Designing a minibinder against Mini-ribonuclease 3

The target is Mini-ribonuclease 3 from Eubacteriales.

Target sequence: MSSEQKLEYIHPSVLAFLGDAAYELHVRRAMIDTGEFHSDMLHRKAVHFVRAESQAIAIKALLPELSEEEQALVKRARNKKVSSQPRHADPVSYKWATAFEALLGYWVLKGEDEKVKEVSLRAMEIIRKSRVPERCPQKGEPAPQKEDSHE

Starting binder sequence: SSSLSRAERRAYAMQYFAKYMALRRGELEPLREFARFLLRGGRDFDEFLRHFERKFPEDVREFRRRFA

Predicted complex (target, then binder):
């Protein structure tokens, strides 16, 4: 009992915290590896990958690739009621992001460090390809030149 | 919601420390140790630091020096 059910009985907020920290570690390391070394730029780019909307996109895309057990965990973590949920955050994205982090936290506790890394990098790739805007005017606006002011 | 309760501030401090150690070390083990602490019912910040001092004495000393 103590060898297994501790992982499944852990409060979802603890799992999400662990996953949040683990994901941020891998996001930061991956960005250093790509040559983005300015501290201010690193922080801004990191926010893009760790914000709830981006994490929600990642976990939804990952879900079909997960085992049945992992999918069940994600669905349980997404559906749990959280009394301390931020009131002004997008509730749907927040629930998905929490599930993403809980999945990573689960692997942290299992000692699956390589899987945490692999899935974190996969998530970053998914987010990068999703074309979610960083809300940065200097991002290479590829010439929408004259649609209408949108900002 | 405009200010954090004492319990929330304590929880944040422990989370911050565990995350700080993980980032400095580039390792996930401090996060696992934090989870083990919580699973045993640990909730007090001073108890948390004493727990971590046994496994990560140098990191705890550095944390106390920088954030005392």
């Amino acid at each position: 009992m103590s060898s297994e059910q501790k992982l499944e009985y852990i409060h979802p907020s603890v799992l999400a915290f662990l996953g949040d920290a683990a994901y941020e570690l891998h996001v930061r390391r991956a960005m250093i590896d790509t040559g983005e070394f300015h501290s201010d730029m690193l922080h801004r780019k990191a926010v893009h990958f760790v914000r709830a909307e981006s994490q929600a996109i990642a976990i939804k895309a990952l879900l079909p690739e997960l085992s049945e057990e992992e999918q069940a965990l994600v669905k349980r973590a997404r559906n749990k009621k959280v009394s301390s949920q931020p009131r002004h955050a997008d509730p749907v994205s927040y629930k998905w992001a929490t599930a993403f982090e809980a999945l990573l936290g689960y692997w942290v506790l299992k000692g699956e460090d390589e899987k945490v890394k692999e899935v974190s990098l996969r998530a970053m790739e998914i987010i990068r390809k999703s074309r979610v805007p960083e809300r940065c005017p200097q991002k290479g606006e590829p010439a929408p030149q004259k649609e209408d002011s949108h900002e | 919601s405009s200010s954090l309760s004492r319990a929330e501030r304590r929880a944040y401090a422990m989370q911050y420390f565990a995350k700080y150690m993980a980032l400095r070390r580039g390792e996930l083990e401090p996060l696992r140790e934090f989870a083990r602490f919580l699973l045993r019912g640990g909730r007090d910040f001073d108890e948390f630091l004493r727990h971590f001092e046994r496994k990560f004495p140098e990191d705890v000393r550095e944390f106390r020096r920088r954030f005392a």

All structures, and all verdicts on whether a change helps or harms binding, are computed rather than measured.

1. Q15W/L31Y is predicted to weaken binding greatly. In the starting binder, Gln15 on helix 1 rests against target Phe17, while Leu31 on helix 2 fits against target Phe17, Ala21 and Ala22. The variant has no reliable placement on the target. Large rings may crowd this patch, though either change could be responsible. The starting design is kept.

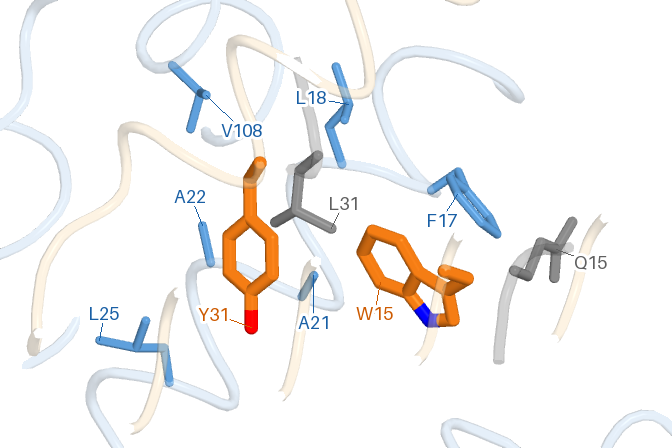
L31Y and Q15W near target Phe17, Ala21 and Ala22, with old side chains gray, new ones orange and target residues blue. Each close-up shows one of several predicted models, with close polar atoms joined by dashes; a bond that most other predictions lack is treated as absent in the text.

2. With Q15D/L23I, predicted binding is reduced. These helix 1 positions originally touch target Phe17 and Leu25, respectively, but their new contacts are uncertain. Aspartate may be uncomfortable beside an aromatic face, and isoleucine branches closer to the backbone than leucine does. Neither change is retained.

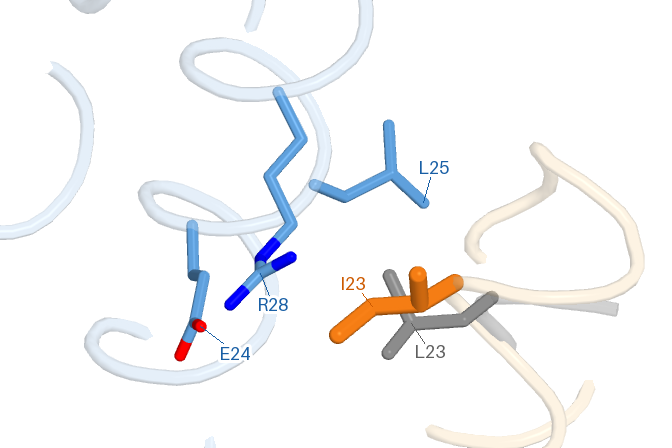
L23I beside target Glu24, Leu25 and Arg28.

3. Q15R/F34Y is predicted to strengthen binding. Both positions, on helices 1 and 2, lie against target Phe17 before and after the changes. Arginine can lay its positive charge over an aromatic ring, and tyrosine preserves phenylalanine's ring while adding a hydroxyl, so either might refine the fit. This becomes the best design so far.

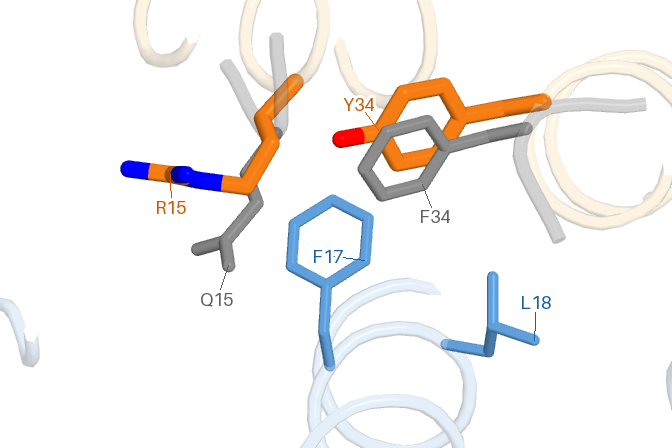
F34Y and Q15R with target Phe17 and Leu18.

4. R32M/A35I makes the design much less likely to bind, by the model. On helix 2, Arg32 touches target Val108 and forms a salt bridge with target Asp113. Uncharged Met32 instead meets target Leu109, which position 35 touches as either alanine or isoleucine. The binder also shifts: its Leu28 exchanges target Asp113 and Val116 for Leu25 and Val108, and its Leu31 exchanges target Ala22 for Phe17. Lost charge pairing or added bulk could explain the result, and both changes are dropped.

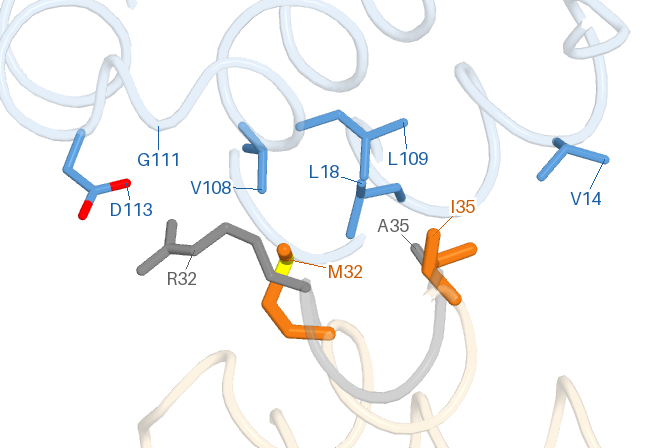
R32M and A35I near target Val108, Leu109 and Asp113.

5. Predicted binding falls sharply with L28F/R32S. Binder Leu28, on helix 2, normally nestles among target Ala22, Asp113 and Val116. Phenylalanine may be too large there, while serine cannot reproduce the salt bridge of binder Arg32. No dependable complex emerges, and the pair is discarded.

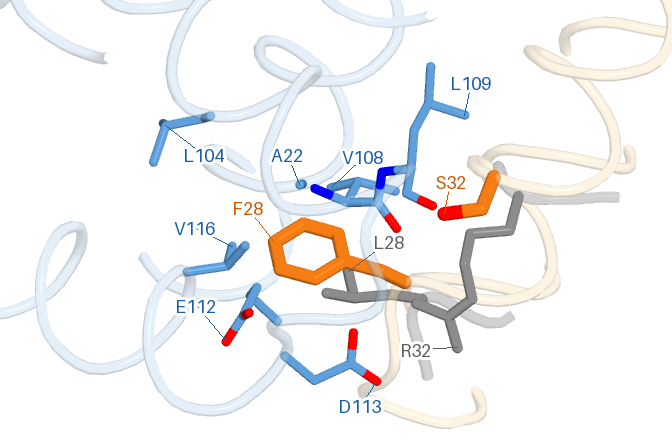
L28F and R32S, laid onto the earlier design's pose, near target Ala22, Val108, Asp113 and Val116.

6. E27L/L28Q is predicted to weaken binding severely. Binder Glu27, in a loop, only grazes target Leu25, so the likelier cause is putting a polar amide where binder Leu28 meets the nonpolar target Ala22 and Val116. The model cannot place this variant with confidence, and it is set aside.

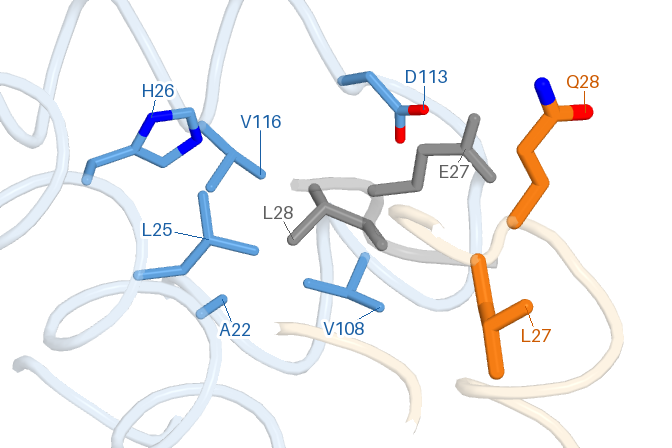
L28Q and E27L, laid onto the earlier design's pose, with target Ala22, Leu25 and Val116.

7. The A22M/L28V variant is far less likely to bind, by the model. Binder Ala22, on helix 1, lightly brushes target Leu25 and may lack room to grow into methionine. Valine keeps position 28 hydrophobic but may be too short to reach leucine's partners. The new contacts are unresolved, and the trial 3 design stands.

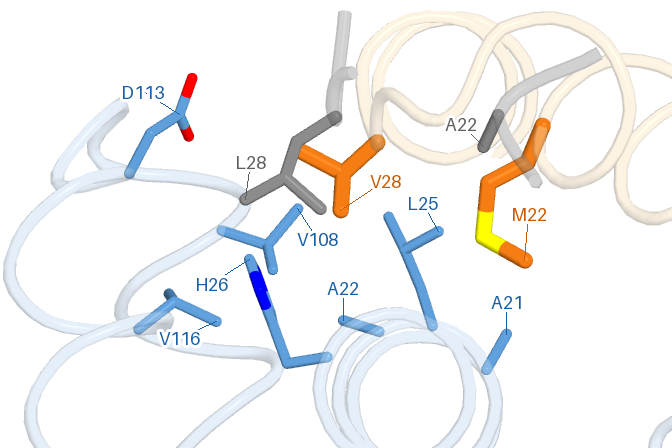
L28V and A22M near target Ala22, Leu25 and Val116.

8. K19N/L39Y greatly reduces predicted binding. Binder Lys19, on helix 1, forms salt bridges with target Asp20 and Glu24 and leans on target Ala21. Asparagine has neither its charge nor its reach. On helix 2, tyrosine replaces a leucine that touches target Ile10, possibly crowding it. The variant finds no convincing position and is not kept.

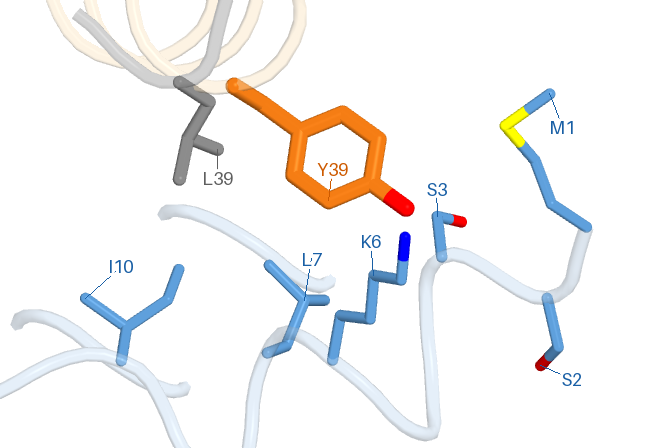
L39Y beside target Lys6, Leu7 and Ile10.

9. F17Y/E27S is predicted to weaken binding. The binder's own residue 17, on helix 1, has no persistent target contact as either phenylalanine or tyrosine. Its loop residue 27 skims target Leu25 in both forms. The contacts do not explain the decline, and the changes are dropped.

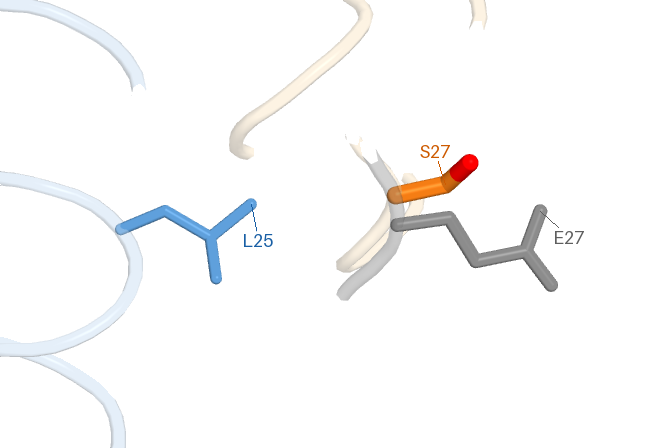
E27S next to target Leu25.

10. With L23A/L28E, predicted binding is much reduced. Alanine removes most of the side chain that binder Leu23 lays against target Glu24 and Leu25. Glutamate at position 28 would bring a negative charge into a largely nonpolar site beside target Asp113, which could repel it. No trustworthy arrangement is found, so the trial 3 design remains.

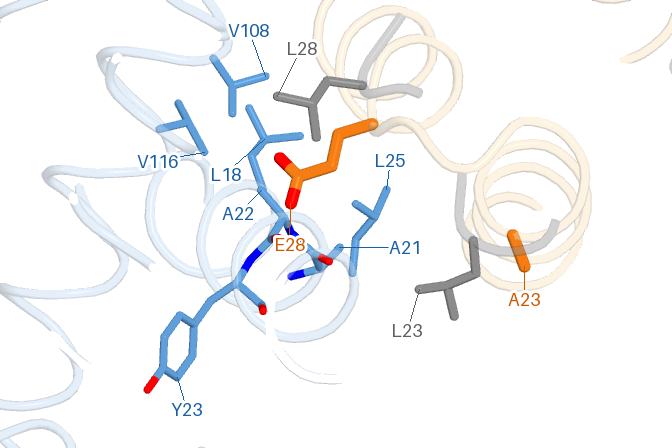
L28E and L23A, laid onto the earlier design's pose, among target Ala22, Leu25 and Val116.

11. G26D/E27W leaves the design far less likely to bind, by the model. Both original loop residues make only glancing contact with target Leu25, yet the variant cannot be reliably positioned. Glycine permits backbone angles that other residues resist, so its loss may distort the turn between helices 1 and 2, though the bulky tryptophan could also interfere. The pair is rejected.

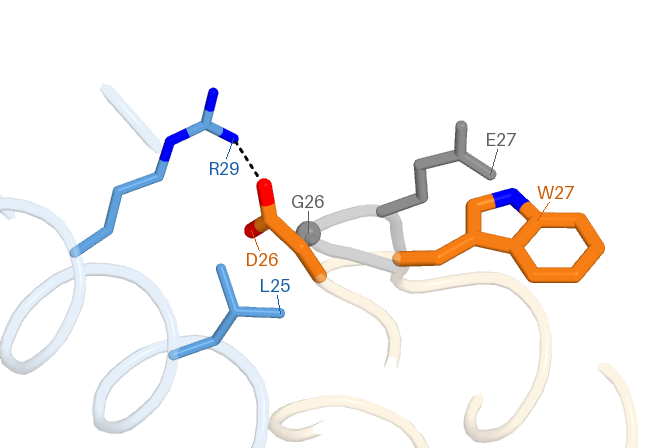
G26D and E27W near target Leu25 and Arg29.

12. Predicted binding is improved by Y20R/A68Q. Neither binder position 20, on helix 1, nor position 68, at the chain's end, holds a steady contact with the target before or after. The contacts therefore offer no explanation, although an effect on the binder's fold or overall charge is possible. Both changes join Q15R/F34Y in the best design so far.

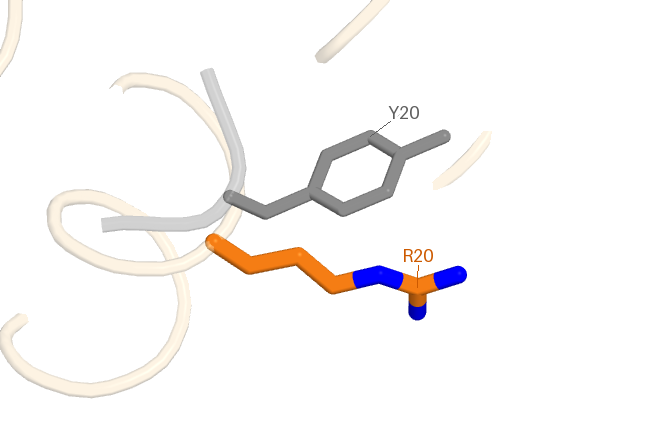
Y20R, with no target residue close enough to be drawn.

13. E27S/H51Y makes binding less likely, by the model. Binder Ser27 brushes target Leu25 just as glutamate does, and position 51, on helix 3, has no lasting target contact in either form. Nothing in these contacts accounts for the loss, and the trial 12 design is kept.

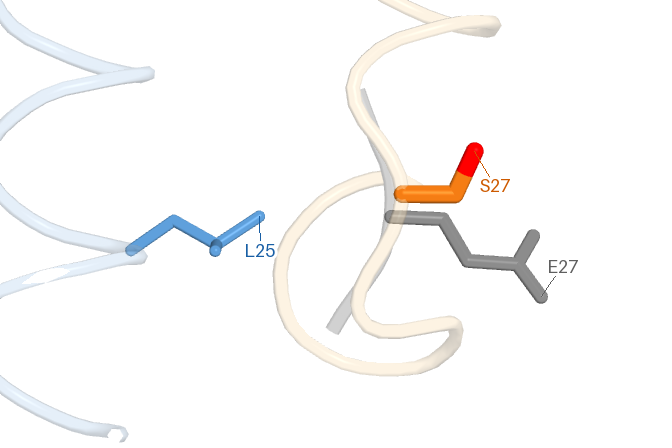
E27S alongside target Leu25.

14. E27S/V60A is predicted to weaken binding substantially. The faint contact between binder position 27 and target Leu25 persists, and position 60, on helix 4, does not steadily engage the target before or after. The drop is larger than in the earlier E27S trials, which suggests that trimming valine to alanine may loosen the binder's own packing. Neither change goes forward.

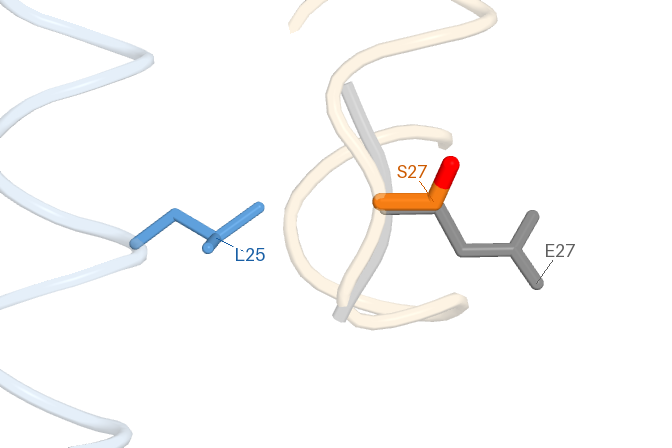
E27S with target Leu25.

15. R6P/H51Y makes the design more likely to bind, by the model. Neither the old nor the new residues contact the target consistently, so any explanation is indirect. Proline is often well suited to the beginning of a helix and may steady helix 1 here. H51Y also appears in the unfavorable trial 13, but with a different partner, so its own effect is unknown. This variant becomes the best design so far.

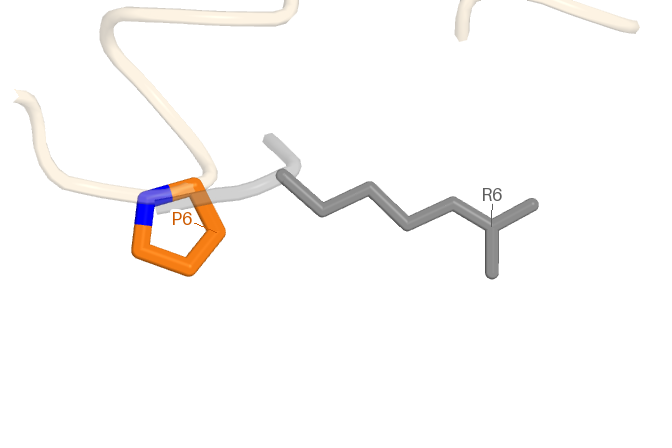
R6P, with the old binder laid onto the new pose and no target residue near enough to be drawn.

16. With L23F/R32Q, predicted binding is reduced. Binder Phe23 keeps leucine's contact with target Leu25 and also reaches target Glu24 and Arg28. Binder Arg32, however, gives up a hydrogen bond to the backbone of target Val108, packing against target Val108 and Gly111, and its salt bridge to target Asp113. Gln32 offers only a hydrogen bond to that aspartate. Elsewhere, binder Leu39 gains target Leu109, but binder Lys19 loses its salt bridge to target Asp20 and binder Ala35 parts from target Leu18. The added packing apparently fails to offset these losses, and the changes are dropped.

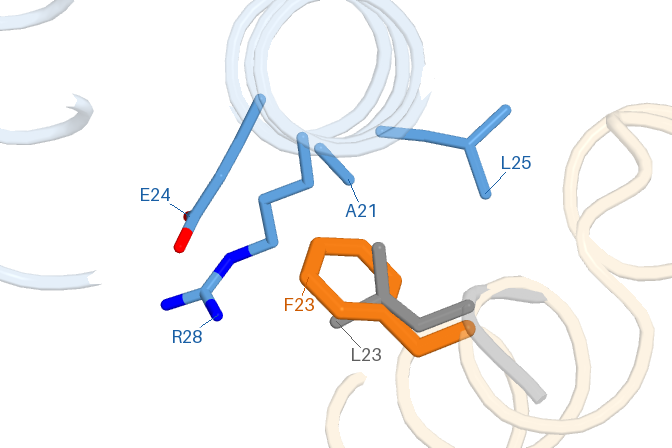
L23F near target Glu24, Leu25 and Arg28.

17. K19L/L28F is predicted to weaken binding drastically. Binder Lys19 lies along target Phe17 and Ala21 while pairing with target Asp20 and Glu24. Leucine could mimic the packing but not the charge, and phenylalanine may again overfill the site of binder Leu28. The model settles on no credible complex, and the variant is discarded.

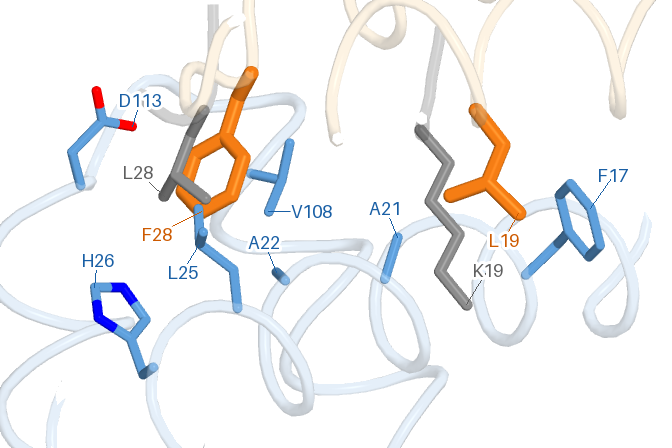
L28F and K19L among target Phe17, Ala21, Ala22 and Asp113.

The best design overall comes from trial 15. It carries R6P/Q15R/Y20R/F34Y/H51Y/A68Q, has a confidently modelled interface, and is predicted to be far more likely to bind than the starting design.

Final binder sequence: SSSLSPAERRAYAMRYFAKRMALRRGELEPLREYARFLLRGGRDFDEFLRYFERKFPEDVREFRRRFQ

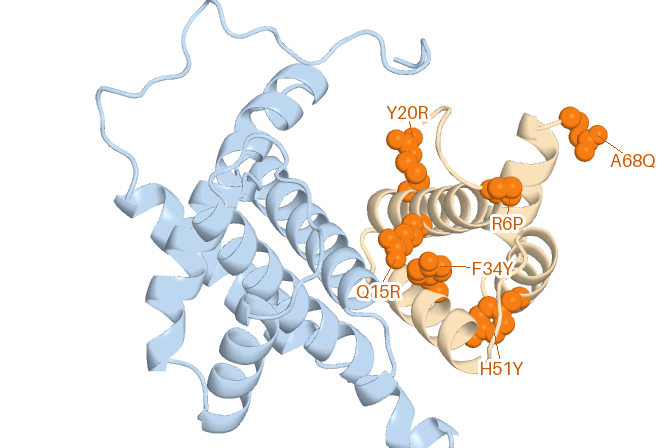
The final complex, with the target pale blue, the binder pale orange and side chains that differ from the start as orange spheres.

The predictions favor a binder whose helices 1 and 2 present a closely fitted hydrophobic surface flanked by long, positively charged side chains. Binder Leu28 fits against target Ala22, Asp113 and Val116, and binder Leu31 against target Phe17, Ala21 and Ala22. Binder Leu23, Leu38 and Leu39 extend this surface to target Leu25, Val14 and Ile10, respectively, while the binder's small Ala35 meets target Leu18 and Leu109. For charge pairing, binder Lys19 serves target Asp20 and Glu24, and binder Arg32 serves target Asp113 while also hydrogen bonding to the target backbone. Around target Phe17, the favored combination is binder Tyr34 with Arg15, which in the final model also hydrogen bonds to target Ser13.

Because every trial pairs its changes, lessons about single positions remain inferences. The most consistent are to keep leucine at binder position 28, avoiding larger, shorter, polar or acidic replacements, and to preserve the positive charges at positions 19 and 32. The predictions also disfavor variants that add bulk at positions 22, 31, 35 or 39, replace Leu23, or alter the Gly26 and Glu27 loop. They leave room for gains away from the interface, with these contacting side chains kept in place.